User: A lysine sits beside a run of mostly nonpolar residues on a helix of my target, a TfoX N-terminal domain-containing protein from Pacificibacter. What does this site want from a nanobody?

Target: MKASDKIFTALAMSHKGVDVTQKGKSSVFDHAGNAFAKLGDNRSGFLKLGVSQHAAFVELCAAGAVVAEQQDGWTYLQLNSIDVALLADYIGAAYRSVAPKTRLSF

Starting nanobody: QLQLVESGGGLVQAGGSLRLSCTASGSVILMGWFRQGPGKEREFVAVIVVDTGSTYYVDSVKGRFTISRDNAKNTLYLQMNSLKSEDTAVYYCAAIDDSPTDRFYWGKGTRVTVSS

Modelled complex:
Amino acid sequence: MKASDKIFTALAMSHKGVDVTQKGKSSVFDHAGNAFAKLGDNRSGFLKLGVSQHAAFVELCAAGAVVAEQQDGWTYLQLNSIDVALLADYIGAAYRSVAPKTRLSF
Amino acid sequence: QLQLVESGGGLVQAGGSLRLSCTASGSVILMGWFRQGPGKEREFVAVIVVDTGSTYYVDSVKGRFTISRDNAKNTLYLQMNSLKSEDTAVYYCAAIDDSPTDRFYWGKGTRVTVSS
Repeated sequence: MKASDKIFTALAMSHKGVDVTQKGKSSVFDHAGNAFAKLGDNRSGFLKLGVSQHAAFVELCAAGAVVAEQQDGWTYLQLNSIDVALLADYIGAAYRSVAPKTRLSF
Repeated sequence: QLQLVESGGGLVQAGGSLRLSCTASGSVILMGWFRQGPGKEREFVAVIVVDTGSTYYVDSVKGRFTISRDNAKNTLYLQMNSLKSEDTAVYYCAAIDDSPTDRFYWGKGTRVTVSS
């Protein structure tokens, strides 16, 4: 496993209630069965950014990351093209897109 | 299987220093520190990649915190200098083991309180 893969895994697993499933050479990270991050081979990462996908794509491109929008609200990232602190922020955003709010609102 | 034991937490005044330790019971390929402040989600602090020694930090701690590792003792350290009240949190050690499935483990955490 590459250094960037180890870091991606640690950042994804840092969130509450995250499960990981191995699918071939890929890892899928989910909360309650809702996938929010995937680690592929060859330093590839995928984040479920949903309705924020386009804004995230613009910001990540501006930061110099190698990124591509994909189907169903997924964003591809070349993991060695992104700063770790920024990656942590976007993994957090993907997690929040599938997880319950920490503050209850009725 | 793999166990992580943290120590070194405590009460310290703002501007002070503290060193956290975490000993792993087996082989690891990555170790790191995460923290959870009052009313906040757990956040990334720092990681070290064991085979390369490469280190990475969240921006808010760069220049103040230093992650390091004693390979002979299988022990991870976090030297925290110039502490601020916003650094108050439970600090968790994390690791990825050296297994075919790259299993992820948490420590139980150690509390750090920074008083003004």

Model: That is Lys6, numbering sequentially along each chain rather than by an antibody scheme. The binder's Ile29, Leu30 and Ile96 surround it, while Phe34, Phe44, Phe104 and Trp106 cover the target from Ala10 to Ser14. All structures and outcomes here come from computational prediction, with nothing measured.

User: What happens in a trial of D102Y with F104Y?

Model: The pair comes out far behind the start in the prediction. Both positions are in the binder's CDR3 loop, where Asp102 touches target Met1 and Phe104 lies against Ala10 and Met13. The variant has no reliable placement, so neither tyrosine can be singled out. The start remains the parent sequence, the best so far, on which each trial builds.

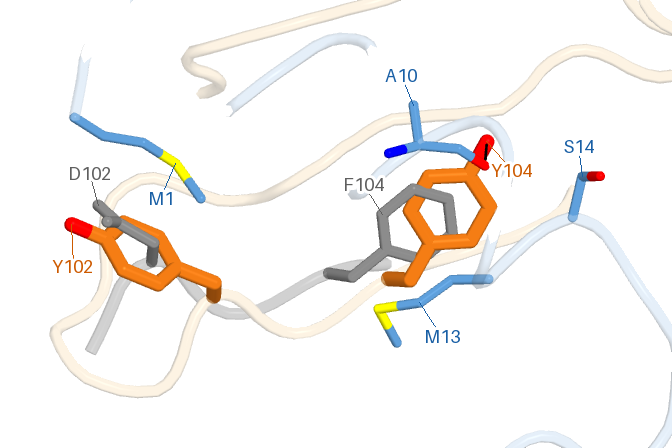
D102Y and F104Y near target Met1, Ala10 and Met13, with old side chains gray, new ones orange and target residues blue. The close-ups each come from a single predicted structure, whose polar contacts are dashed; the text follows the consensus of the predictions, so the two can differ.

User: And I96V with T101D?

Model: This also falls far behind. In CDR3, Ile96 rests on target Met1, Lys6 and Thr9, while Thr101 has no lasting contact. Valine may cover that patch less well, but the variant's pose is too uncertain to tell.

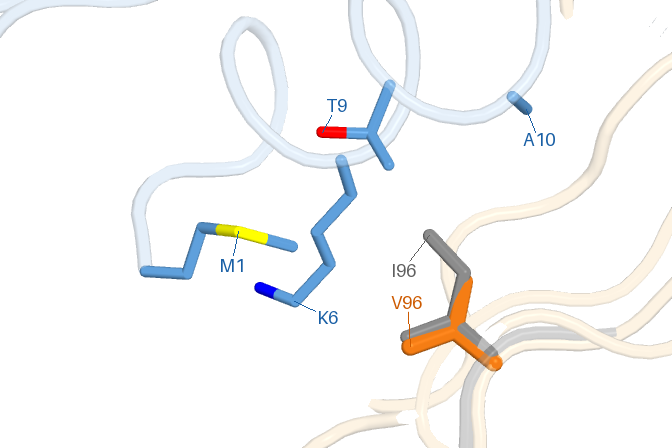
I96V overlaid on the parent's pose, beside target Met1, Lys6 and Thr9.

User: What if I96V comes with T101S instead?

Model: Again the prediction puts it far behind, without a dependable pose. Suspicion falls on the shared loss of a methyl group at binder position 96, though neither trial isolates it.

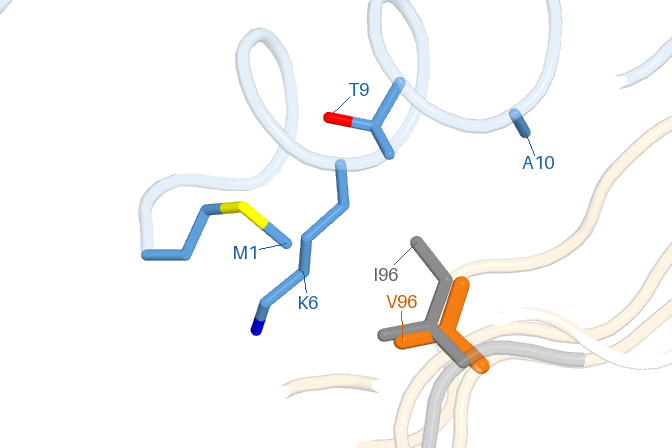
I96V with target Met1, Lys6, Thr9 and Ala10.

User: How about T101N and F104M?

Model: They trail by a wide margin. A flexible chain replaces the binder's ring over target Ala10 and Met13, but no trustworthy pose emerges to explain the result. The parent sequence stands.

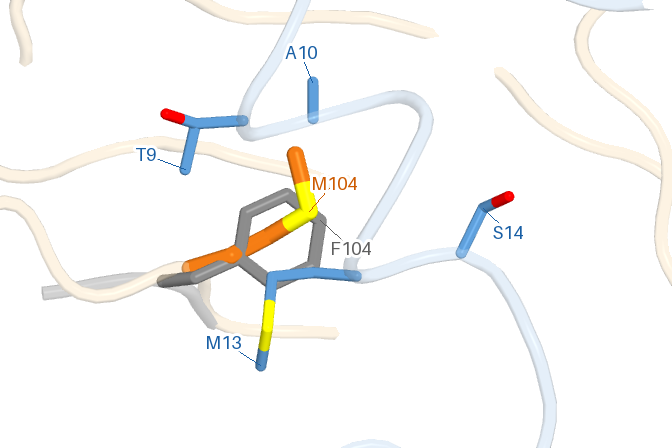
F104M overlaid on the parent's pose, near target Ala10, Met13 and Ser14.

User: What do I29D and D97E do?

Model: They come out ahead in the prediction. In CDR1, Ile29 only leaned on target Lys6, whereas Asp29 keeps that contact and adds a salt bridge to the positive side chain. Binder position 97 has no consistent contact before or after. The charge pair is the likelier cause, though the changes arrive together. Both enter the parent sequence.

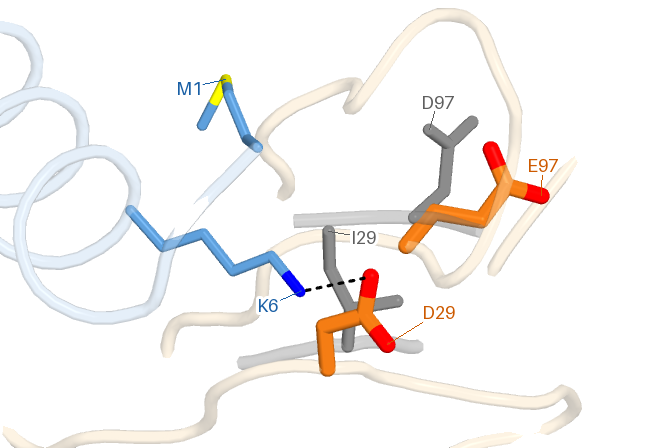
I29D and D97E with target Met1 and Lys6.

User: And D29R with Y56R?

Model: That lands far behind, with no credible pose. Arg29 would put a positive charge by target Lys6. Just past CDR2, Arg56 would bring another to the nonpolar target residues Ile7 and Val84, which Tyr56 covers. Either could be costly.

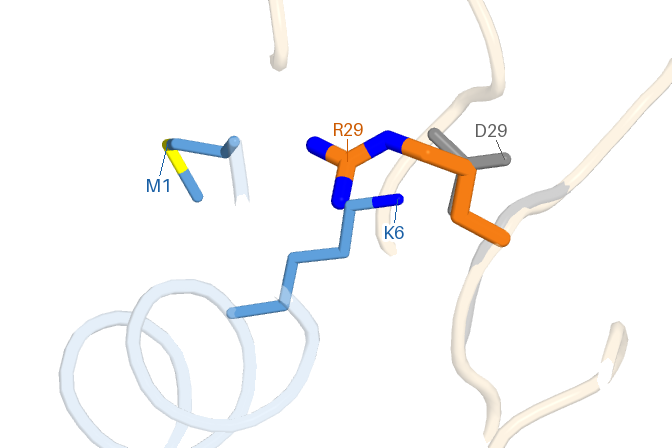
D29R overlaid on the parent's pose, beside target Met1 and Lys6.

User: What about V47L alone?

Model: It moves ahead in the prediction. Val47, at the start of CDR2, has no steady hold on the target in the current parent sequence. Leu47 reaches target Ile7 and Leu11, so the longer side chain probably fills a hydrophobic gap. It is carried forward.

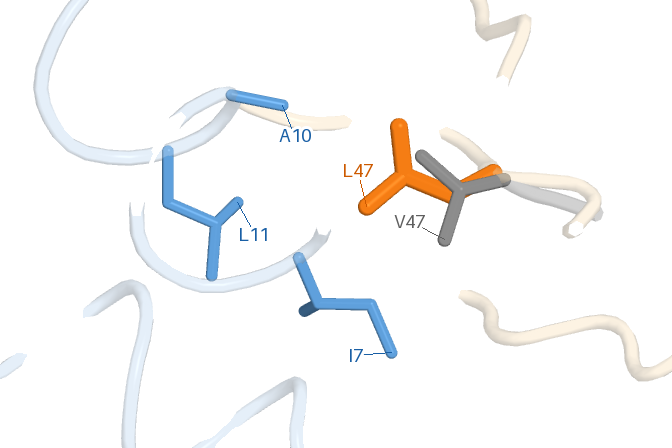
V47L with target Ile7, Ala10 and Leu11.

User: How do D29Q and I96Y fare?

Model: They come out behind. Neutral Gln29 touches target Lys6 without the salt bridge, and Tyr96 trades target Thr9 for Met1. Binder Asp98 now pairs with Lys6, but Leu47 loses target Leu11, Val49 loses Ile7 and Asp102 loses Met1. The replacement bridge apparently does not cover those losses.

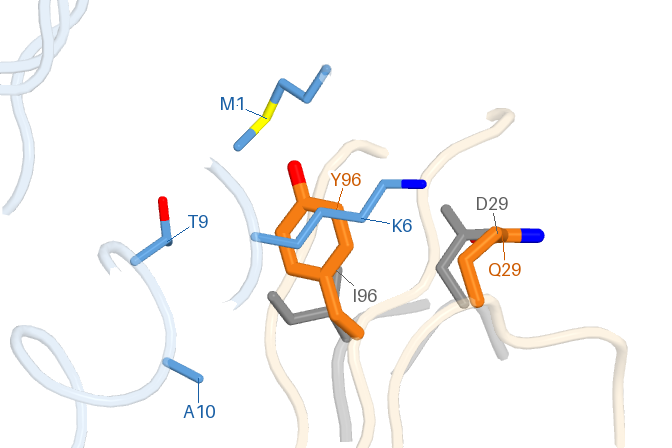
D29Q and I96Y near target Met1, Lys6 and Thr9.

User: And D29E?

Model: The prediction is about level. Glutamate preserves both the packing and the salt bridge with target Lys6, suggesting that charge matters more than length here. The parent sequence keeps Asp29.

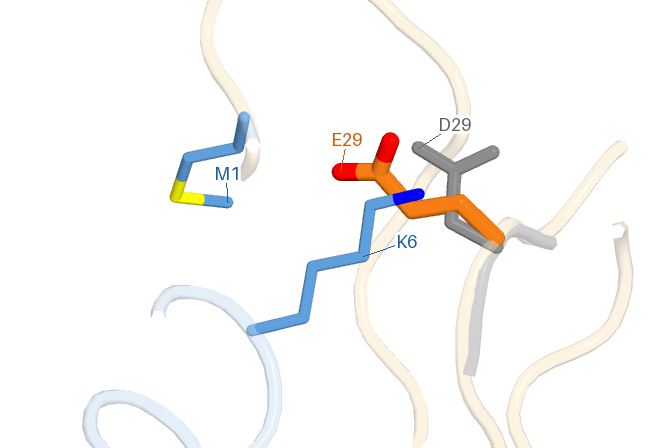
D29E beside target Met1 and Lys6.

User: What about Y56R with D102R?

Model: This trial ends far behind. It removes the binder's ring from target Ile7 and Val84 and reverses the charge beside Met1. Both variants containing Arg56 lack a reliable pose, but each carries a second arginine that could be responsible.

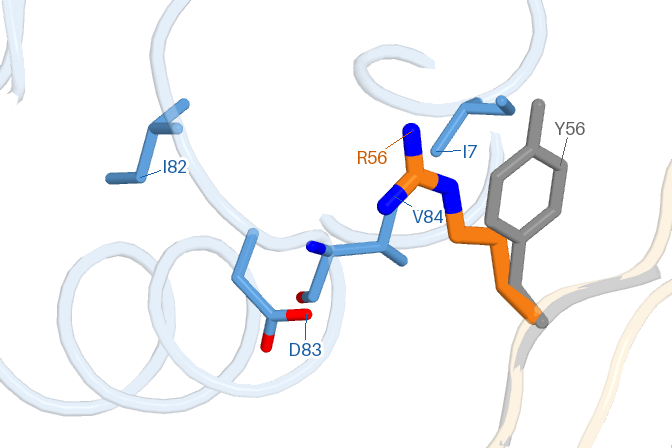
Y56R overlaid on the parent's pose, near target Ile7, Asp83 and Val84.

User: And I96L with F104Y?

Model: The prediction places them behind. Leu96 keeps target Lys6 but gives up Thr9. Tyr104 retains phenylalanine's contacts and adds a hydrogen bond to the backbone of target Ala10. Elsewhere, binder Leu30 gains Ala10 and Val49 loses Ala3. An extra hydrogen bond evidently does not guarantee a better design.

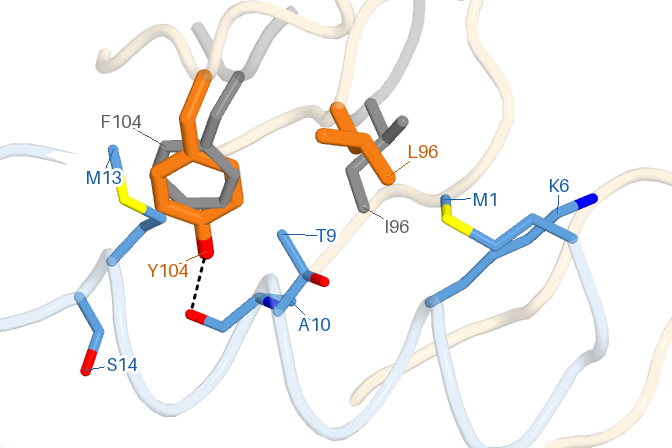
I96L and F104Y with target Lys6, Thr9, Ala10 and Met13.

User: What comes of D29I with I96V?

Model: It finishes roughly even, and the parent sequence stays. The nanobody sits differently, however: Ile29 meets target Ser14 and His15 instead of Lys6, and Val96 only grazes Leu11, where Ile96 lay on Lys6 and Thr9. The tie therefore says little about either change in the original pose.

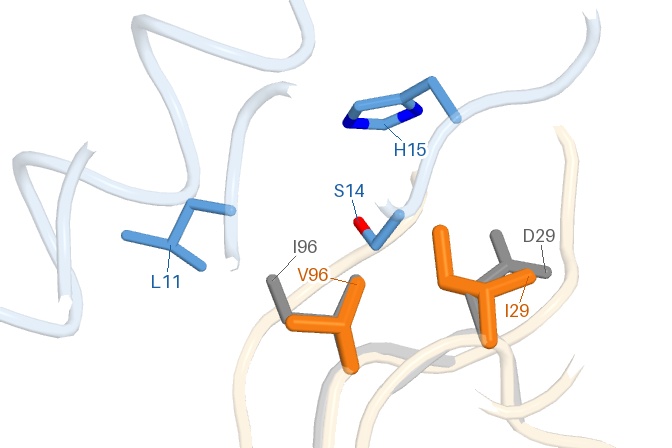
D29I and I96V near target Leu11, Ser14 and His15, with the old binder overlaid on the new pose.

User: How about D51Y and F104Y?

Model: They fall behind. In CDR2, Asp51 just brushes target Lys6, and Tyr51 finds no stable partner. Tyr104 again bonds to the backbone of target Ala10, while binder Phe34 gains Ala10 and Leu47 loses Leu11. Every Tyr104 variant has trailed, so its hydroxyl may suit this nonpolar patch poorly, though none tests it alone.

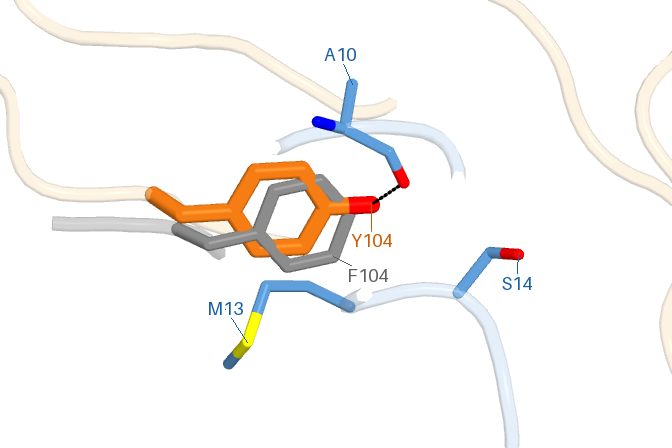
F104Y beside target Ala10, Met13 and Ser14.

User: And E97D with F104L?

Model: This pair comes out ahead and joins the parent sequence. Leu104 keeps target Ala10 and Met13 and also reaches Ser14, although binder Leu47 loses Leu11 and Val49 loses Ile7. Position 97 returns to aspartate, still without a regular contact. Branched leucine plausibly fits the helix better than a flat ring, but the two changes are not separated.

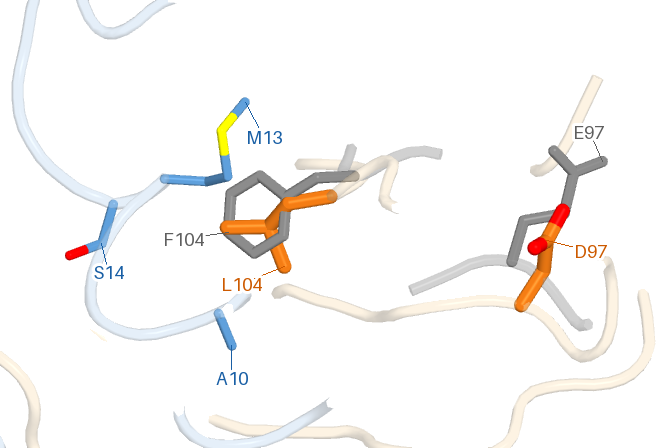
F104L and E97D with target Ala10, Met13 and Ser14.

User: What about D29I with L104M?

Model: The design drops far behind in the prediction. Ile29 still touches target Lys6 but cannot form the salt bridge, Met104 misses Ser14, and binder Ile96 slips off Thr9. Any of these losses may contribute.

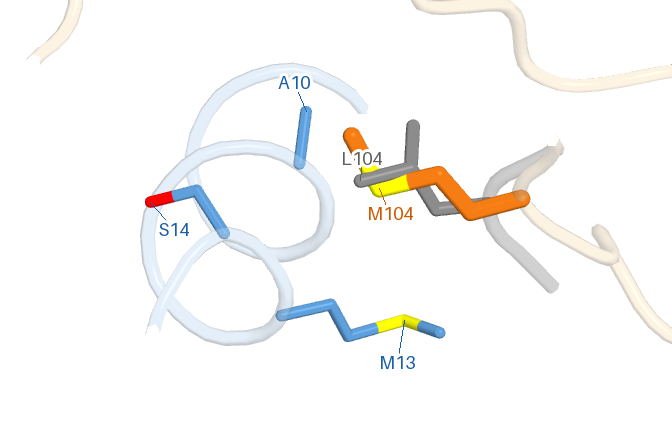
L104M near target Ala10, Met13 and Ser14.

User: And D29Y?

Model: It comes out far behind, with no settled pose. This single change shows that binder position 29 matters, probably because tyrosine cannot pair with the charge of target Lys6, though its bulk may also interfere.

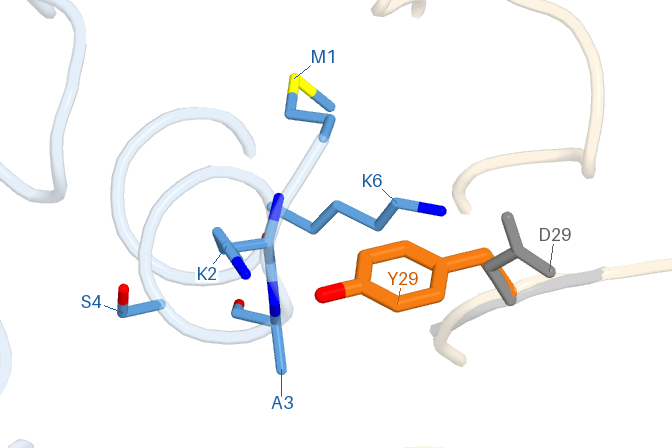
D29Y overlaid on the parent's pose, near target Met1, Ala3 and Lys6.

User: Which design is best overall?

Model: The one carrying I29D, V47L and F104L, which is far ahead of the start and has a confidently predicted interface.

Its sequence: QLQLVESGGGLVQAGGSLRLSCTASGSVDLMGWFRQGPGKEREFVALIVVDTGSTYYVDSVKGRFTISRDNAKNTLYLQMNSLKSEDTAVYYCAAIDDSPTDRLYWGKGTRVTVSS

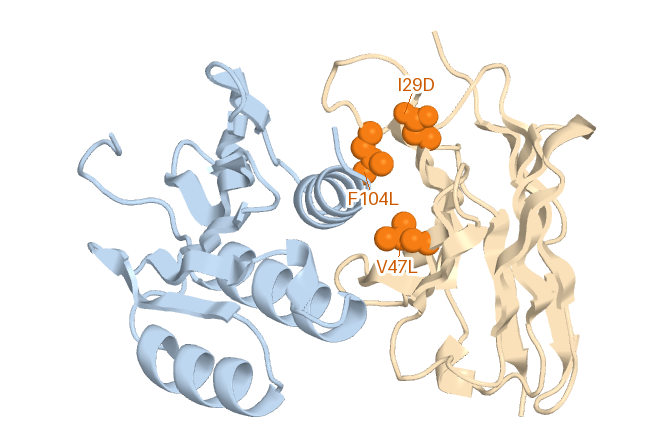
The whole final complex, with the target pale blue, the binder pale orange and side chains that differ from the start as orange spheres.

User: So what does this target want from a binder?

Model: The predictions favor an acid at binder position 29, aspartate or glutamate, paired with target Lys6. Along the same helix they favor leucine at 47 against Ile7 and, less directly tested, leucine at 104 against Ala10, Met13 and Ser14.

The modelled interface also rests on binder Ile96 over target Lys6, Thr9 and Ala10, and on Tyr56 over Ile7 and Val84. Binder Asp102 hydrogen-bonds to target Gln22 and Ser27. The binder's Leu30, Phe34, Phe44, Val49 and Trp106 supply nonpolar packing and Glu41 pairs with target Arg96, though these six were never varied.

The predictions disfavor tyrosine at 29. On the weaker evidence of paired changes, they also argue against arginine at 29, 56 or 102, tyrosine or methionine at 104, and replacing Ile96 in this pose.